# Side chain swaps in a minibinder for a MarR family regulator

The target is a MarR family transcriptional regulator from Actinomycetes, possibly just one domain of it.

Target sequence: MSEQTPREQLIAAVMAEVAAFQDGTDEVDEAAAARLGLNRTDLRCLSILSRTGPLTAGQLATAAGLTAGAITTVVDRLARAGYVQRVRDEQDRRRVTVEVTEEAAARFDEIWGPVGQASYQKLSRRSDAELRAIREFLQEGRKLQMEHAAQIRDDATAATSTRRGADS

Starting minibinder: MKPEEIMKKSQEYKEKFDRLLKELIEKGAGSRFGIYMRRLVYLTEALEEIEEKLRKGELSEEEVREAEWTLRQAAKLAEKVERRLRES

Here is the predicted structure of the unmutated complex.
Amino acid sequence: MSEQTPREQLIAAVMAEVAAFQDGTDEVDEAAAARLGLNRTDLRCLSILSRTGPLTAGQLATAAGLTAGAITTVVDRLARAGYVQRVRDEQDRRRVTVEVTEEAAARFDEIWGPVGQASYQKLSRRSDAELRAIREFLQEGRKLQMEHAAQIRDDATAATSTRRGADS
Amino acid sequence: MKPEEIMKKSQEYKEKFDRLLKELIEKGAGSRFGIYMRRLVYLTEALEEIEEKLRKGELSEEEVREAEWTLRQAAKLAEKVERRLRES
């Protein structure tokens, strides 16, 4: 049997580290959700808003991969918990956005701050070329993940429609 | 707003965001100001996308409204970050 080349071994190792990183992210999100008294979907929406700033409910639903009905429920729970508020744009009164409250922002910085600081220190030791490569890889990876998630949903819908049509 | 005005304001906010990001790093290196640093990066990327669309052609009426919204958010974020830097 032929052996993998050193390059093929390095690529495989990178793929394995991506999977392990995702497992670590999931563990952190589970712990954070528990500490904040949120389910995973609510934390995901809060995390999106923390990164982006204010979004309309429709924009948030799209970013989170949720239906209009589901996002309304999530926003209501987050608002009741004091984590978000609805704000009407004074320049365009038809635009109502959801934004993270100052209290929730402080809670996020408490929970994520130590990891952020540690991550910054580790990244500070990298060369500019390494940082550019890492940033590009992560950006491309995020796009690939979003496309793949959409494809998984589409395949599930197609499989359901095919099975339904075969039964009729 | 006219396309030239959008382009000019976008470039001005990106430059201001670069300065604000540097100041936040000097005072808190990713821990105390993490949410603001993430938002500065996010809006910089959003402004870059608007500029790219302007270079390729005209914006639709909807795209203009979204660009104007983005510029208003940039103004609000800059003000919040500047206030936070003064208080620290």
């Amino acid at each position: 049997m032929s052996e993998q080349t050193p390059r093929e071994q390095l690529i495989a190792a990178v793929m394995a580290e991506v999977a392990a990183f995702q497992d670590g992210t999931d563990e952190v999100d589970e712990a954070a959700a528990a500490r904040l008294g949120l389910n995973r979907t609510d934390l995901r929406c809060l995390s999106i808003l923390s990164r982006t700033g204010p979004l309309t409910a429709g924009q948030l639903a799209t970013a989170a991969g949720l239906t209009a009905g589901a996002i309304t429920t999530v926003v209501d729970r987050l608002a009741r918990a004091g984590y978000v508020q609805r704000v009407r744009d004074e320049q365009d009164r038809r635009r109502v956005t959801v934004e993270v409250t100052e209290e929730a922002a402080a809670r996020f910085d408490e929970i994520w701050g130590p990891v952020g600081q540690a991550s910054y220190q580790k990244l500070s030791r990298r060369s500019d070329a390494e940082l550019r490569a890492i940033r590009e890889f992560l950006q491309e990876g995020r796009k690939l993940q979003m496309e793949h998630a959409a494809q998984i949903r589409d395949d599930a819908t197609a499989a359901t429609s095919t099975r339904r049509g075969a039964d009729s | 707003m006219k396309p030239e005005e959008i382009m000019k304001k976008s470039q001005e906010y990106k430059e201001k965001f670069d300065r604000l990001l540097k100041e936040l790093i000097e005072k808190g290196a990713g821990s105390r100001f993490g949410i603001y640093m993430r938002r500065l990066v996010y809006l910089t990327e959003a402004l870059e996308e608007i500029e790219e669309k302007l270079r390729k052609g005209e914006l639709s009426e909807e795209e203009v409204r979204e660009a104007e919204w983005t510029l208003r958010q940039a103004a609000k974020l800059a003000e919040k970050v500047e206030r936070r830097l003064r208080e620290s």

All structures and binding effects described here were predicted by computer, and none was measured.

## Helix 2 and its neighbors

The first variant, R38Q, scored level with the starting design. The binder's R38 had only grazed the target's R51, whereas glutamine packed against it. Elsewhere, binder I25 lost touch with target Y120, and the start remained the running best.

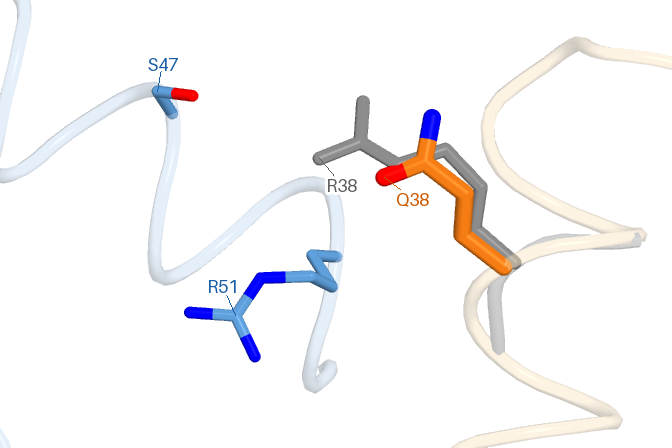
R38Q beside target S47 and R51, with the old side chain in gray, the new one in orange and target residues in blue. These views use one predicted model apiece and draw its polar contacts as dashes; the text counts only contacts that most of the models share.

R32G also made no real difference and was set aside. Arginine had scarcely reached the target's D109, while glycine hydrogen-bonded to it through the backbone. The long side chain seemed dispensable.

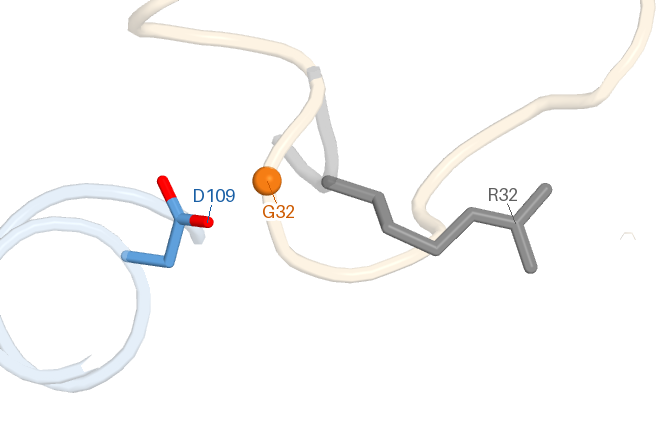
R32G and the target's D109.

Together, I35V, E45L, E66R and R72I scored far below the running best. Valine kept the packing on target A105 and made a backbone hydrogen bond to D109, but left S50. The other swaps removed salt bridges, from binder E45 to target R135, E66 to R95 and R72 to D89. Losing those charge pairs together may have been costly, though no single swap could be blamed.

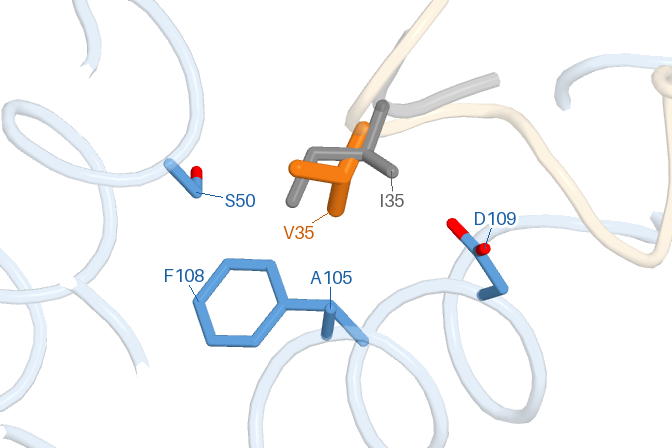
I35V among target residues S50, A105, F108 and D109.

Y42A scored below the running best. The binder's tyrosine had rested on the target's T52, and alanine barely reached either T52 or R51. A methyl group was probably too small to cover this surface.

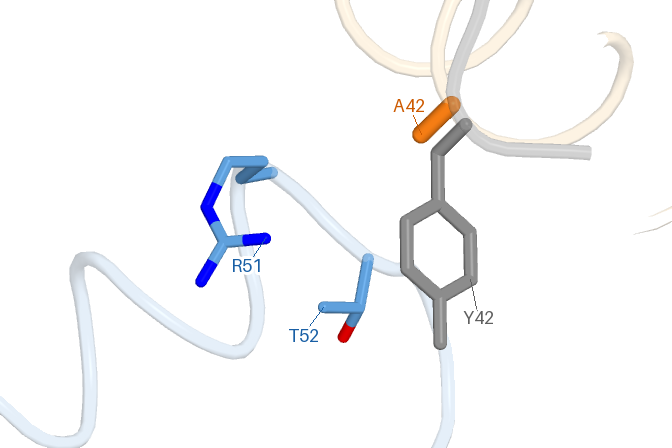
Y42A next to target R51 and T52.

The variant with Y42Q, E66M, R72S and K80R came in far below the running best. It replaced the ring on target T52 and the charged partners of target R95 and D89, along with a lysine that had only brushed target E102. The complex could not be modelled with confidence, so the new contacts were unknown.

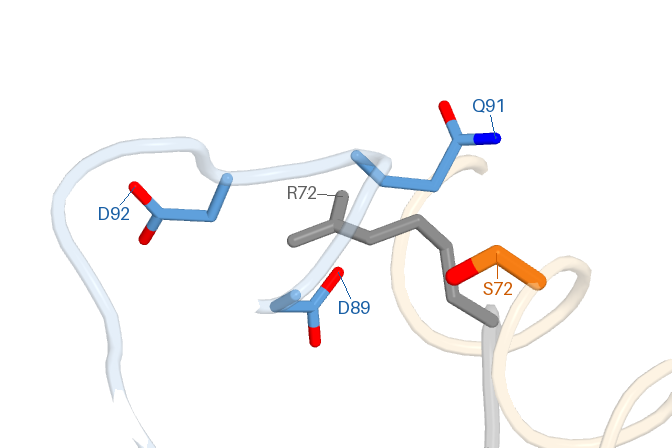
R72S with the target's D89, Q91 and D92.

R39A, on its own, scored far below the running best. The binder's arginine had hydrogen-bonded to the backbone of target S50 and packed on G53. Alanine did neither and only skimmed R51. This position apparently needed a side chain able to reach the target's backbone and donate a hydrogen bond.

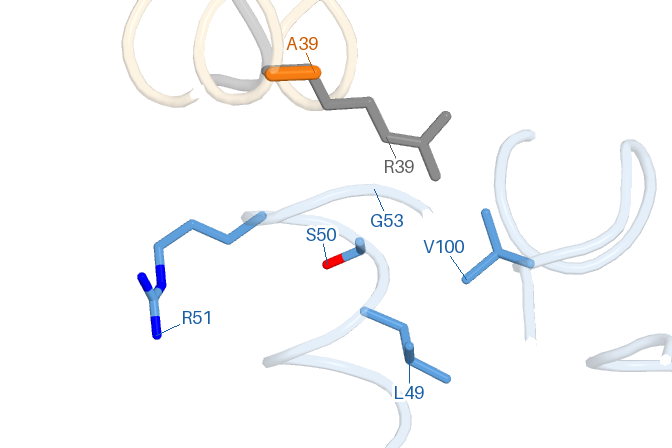
R39A amid target L49, S50, R51, G53 and V100.

## The start of helix 2, with swaps farther along

Combining A29V, S31Y, G34R and E66H put the design far below the running best. The new tyrosine packed on the target's G113, but valine found no lasting partner, and arginine, like the glycine before it, hardly touched target D109. Histidine gave up the salt bridge to target R95, and the one between binder E45 and target R135 vanished too. The added bulk seemed to offer little in return.

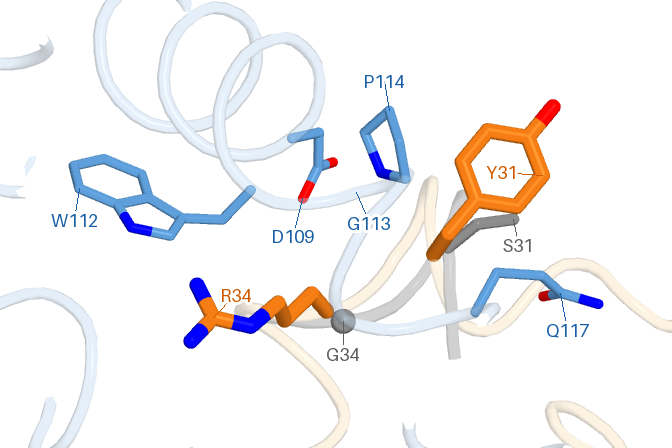
S31Y and G34R facing target D109, W112, G113, P114 and Q117.

A29N, Y36F, E45K and E66M likewise scored far below the running best. The first two lost faint contacts with target Q117 and E102. Methionine packed on target R95 without pairing with its charge, and lysine put a positive charge where glutamate had paired with target R135. That reversal was a plausible culprit, but it was never tried alone.

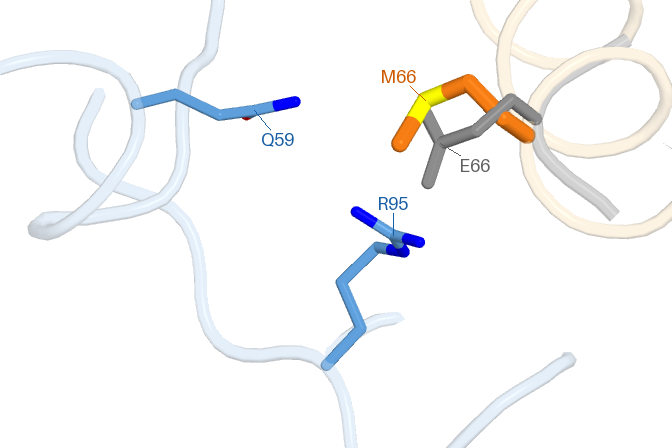
E66M near the target's Q59 and R95.

G34Y scored above the starting design and became the running best. Glycine had barely met the target's D109. Tyrosine made a backbone hydrogen bond to it and packed against target F108, W112, G113 and G116. Glycines leave room on a helix surface, and a flat ring likely suited this shallow patch edged by aromatic residues. Binder I35 and R38 also gained packing on F108, and binder R84 formed a salt bridge with target E102.

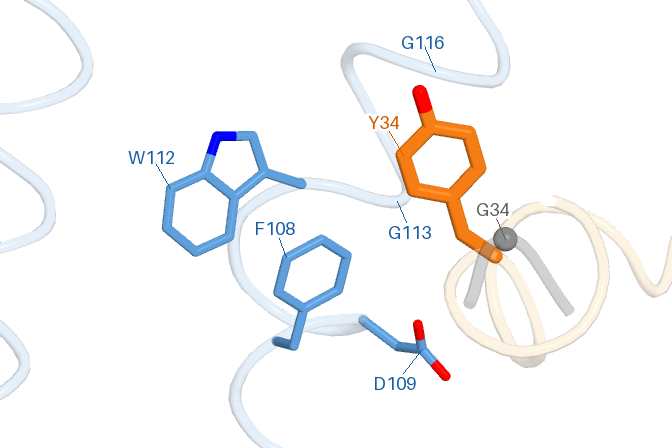
G34Y against target F108, D109, W112, G113 and G116.

## Helix 3 and the target's loops

W69F scored on a par with the running best and was not kept. Phenylalanine preserved tryptophan's packing on target D89, R95 and T97 but let go of P54, which binder Q73 picked up. Binder E66 gained a hydrogen bond to target Q59, while binder R72 came near the like charge of R95. The smaller ring appeared sufficient.

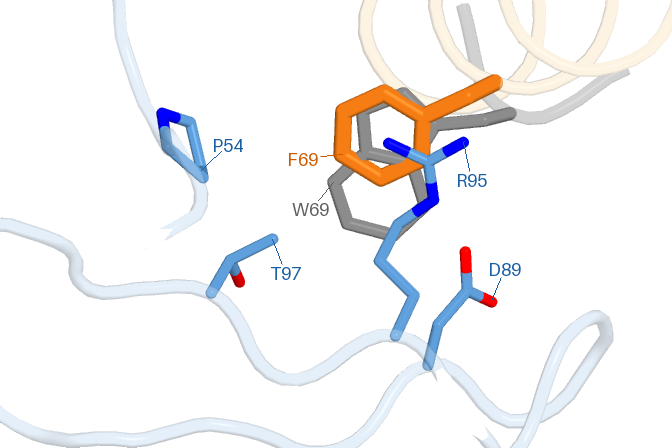
W69F with target P54, D89, R95 and T97.

## Along the face of helix 2

A variant carrying G30I, I35V, R38N and R39Q scored above the running best and took its place, with Y34 retained. Isoleucine packed on target Q117 and Y120, where glycine had made no stable contact. Valine held on to target S50, A105 and F108 and kept the backbone hydrogen bond to D109. Asparagine gave up arginine's packing on target R51 and F108, but also removed a positive charge from beside R51.

Glutamine at 39 hydrogen-bonded to the backbone of target L49 and S50 and packed on S50 and G53, suggesting that this position needed reach and a donor more than a charge. Binder Y34 traded packing on target F108 for D109, and binder Y36 and K80 lost their links to target E102. Extra packing, new hydrogen bonds and less repulsion could each have contributed to the predicted gain.

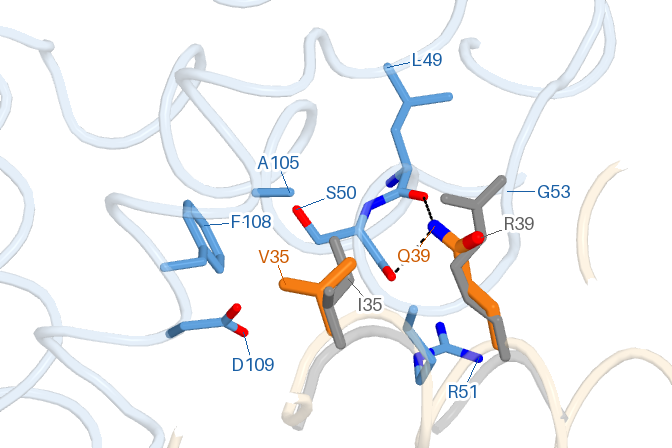
I35V and R39Q with target L49, S50, R51, G53, A105, F108 and D109.

S31K, F33L, Y42W and E66D together scored even with the running best, which stayed unchanged. Lysine extended serine's contact with target G113 to P114 and Q117, and leucine remained at the fringe of target D109. Tryptophan still covered target T52, and aspartate still paired with target R95. Although binder Y34 stopped packing on D109, the swaps largely preserved the existing chemistry.

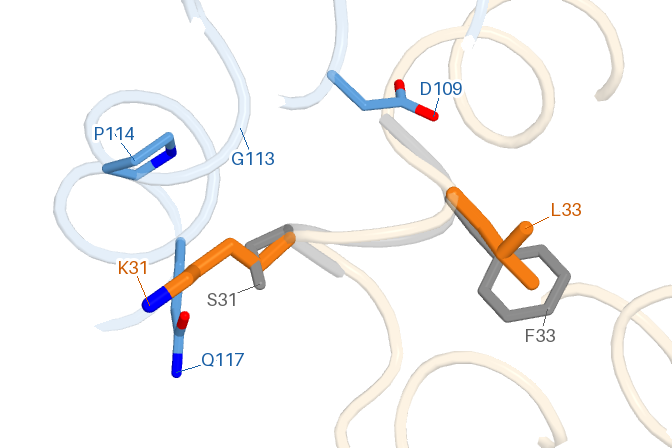
S31K and F33L near target D109, G113, P114 and Q117.

## The rings at 69 and 42

Tried on the updated running best, W69F again scored level and was left out. As before, phenylalanine packed on target D89, R95 and T97, while binder Q73 took over tryptophan's contact with P54.

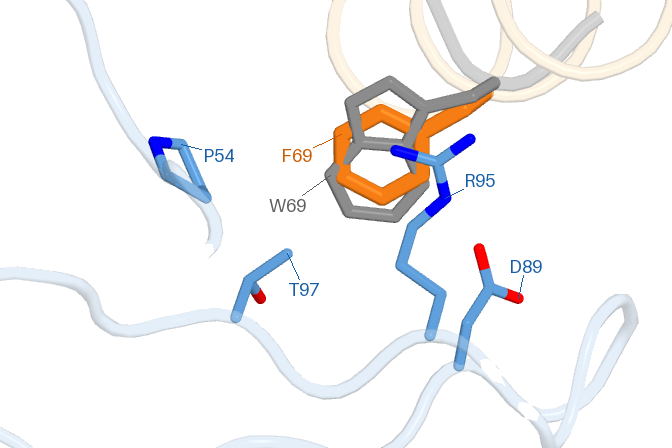
W69F beside the target's P54, D89, R95 and T97.

Y42H left the outcome essentially unchanged, and tyrosine stayed. Histidine lay against the target's T52 just as tyrosine had. Considering the alanine and tryptophan variants too, covering T52 seemed to matter more than which ring did it.

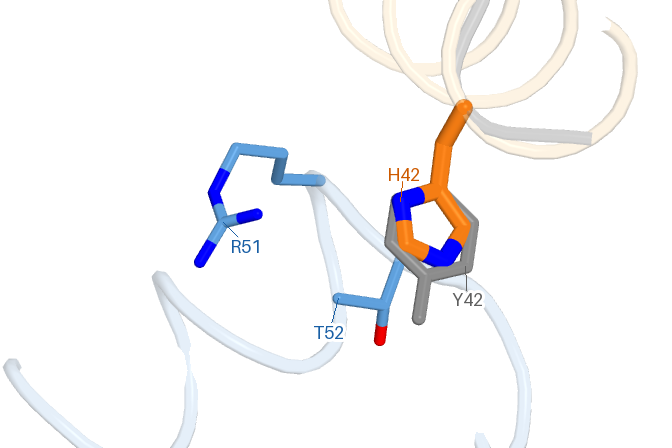
Y42H alongside target R51 and T52.

## Around the rim of the interface

S31G scored neither above nor below the running best and was not adopted. Serine's packing on target G113 gave way to a backbone hydrogen bond with target Q117, apparently an even trade.

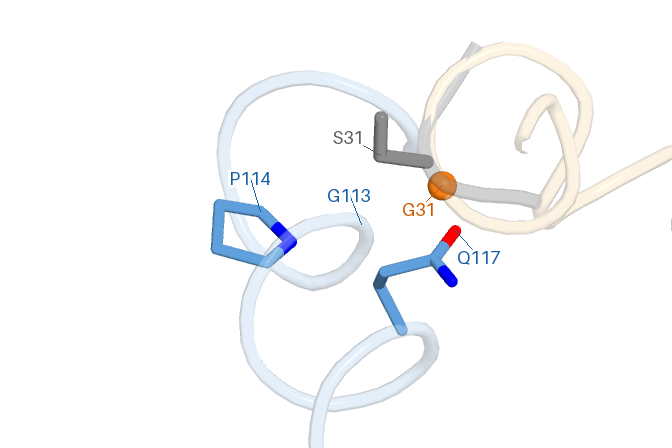
S31G with target G113, P114 and Q117.

With N38W, Y42E, E66R and Q73R, the design fell far below the running best. Tryptophan packed on target R51, glutamate formed a salt bridge with R51 while still touching T52, and R73 hydrogen-bonded to T52's backbone. Binder Y36 and R84 also engaged target E102. Against this, arginine at 66 lost the salt bridge to target R95 and may have been repelled by it. The contacts, mostly gains, did not explain so large a drop.

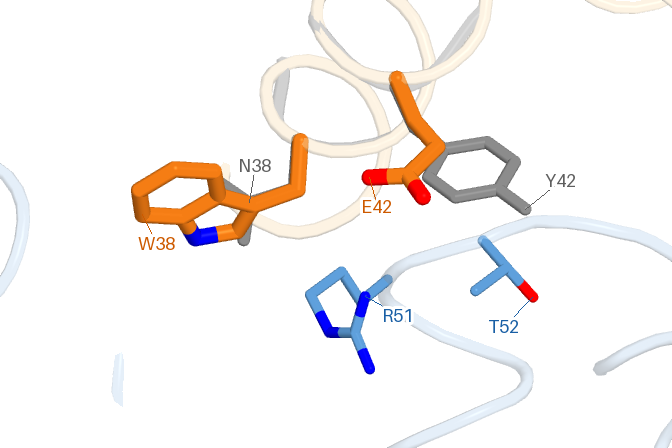
Y42E and N38W next to target R51 and T52.

E66Y scored about the same as the running best and was passed over. Tyrosine only brushed the target's R95, where glutamate had formed a salt bridge, and binder N38 now packed on target R51. The bridge thus looked dispensable here, so its loss alone was unlikely to explain the earlier drops.

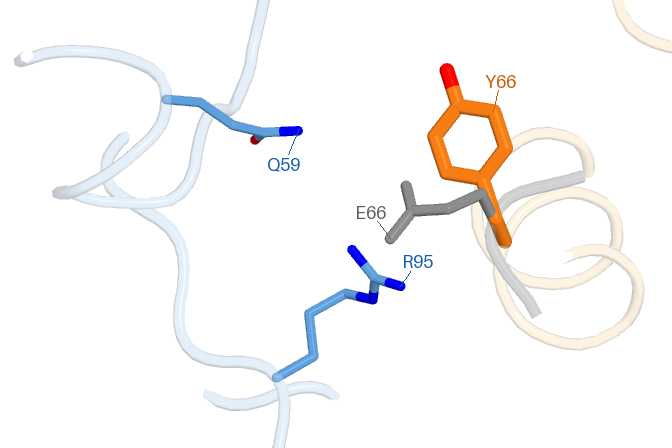
E66Y near target Q59 and R95.

Y36K also tied with the running best and was not carried forward. Tyrosine had hardly reached the target's E102, whereas lysine formed a salt bridge with it, as did binder K80. Surface charge pairs compete with water, which may be why they brought no predicted benefit.

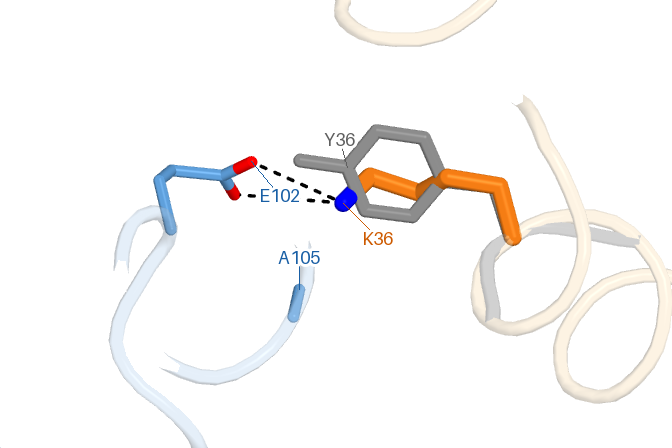
Y36K with the target's E102 and A105.

## What this target wants from a binder

The best design overall carried G30I, G34Y, I35V, R38N and R39Q. It scored far above the start, and its interface was predicted with confidence.

Final minibinder: MKPEEIMKKSQEYKEKFDRLLKELIEKGAISRFYVYMNQLVYLTEALEEIEEKLRKGELSEEEVREAEWTLRQAAKLAEKVERRLRES

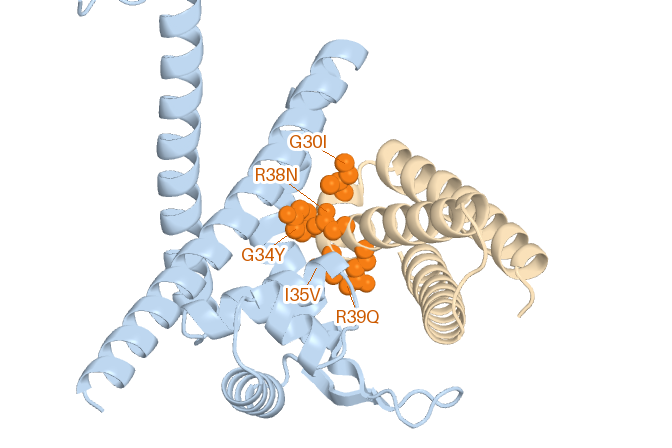
The whole final complex, with the target in pale blue, the binder in pale orange and side chains that differ from the start as orange spheres.

The predictions favor an interface built around the binder's helix 2. The clearest evidence is for tyrosine at 34, lying across target W112, G113 and G116, and for a long hydrogen-bond donor at 39, glutamine or arginine, reaching the target's backbone around S50. Position 42 favors a ring over target T52. The best design also has branched hydrophobic residues at 25 and 30 against target Y120, and at 35 against A105 and F108, though their separate contributions are unknown.

On helix 3, either tryptophan or phenylalanine at 69 suits the target surface around D89, R95 and T97. Binder E45 and R72 are sensible to keep opposite target R135 and D89, although neither was changed alone. Positions 31, 32, 36 and 66 tolerate some variation.

The predictions argue against trimming 39 or 42 to alanine and, less directly, against removing several salt bridges at once or placing positive charges opposite the target's arginines. Extra salt bridges to target E102 offer no expected gain in affinity by themselves.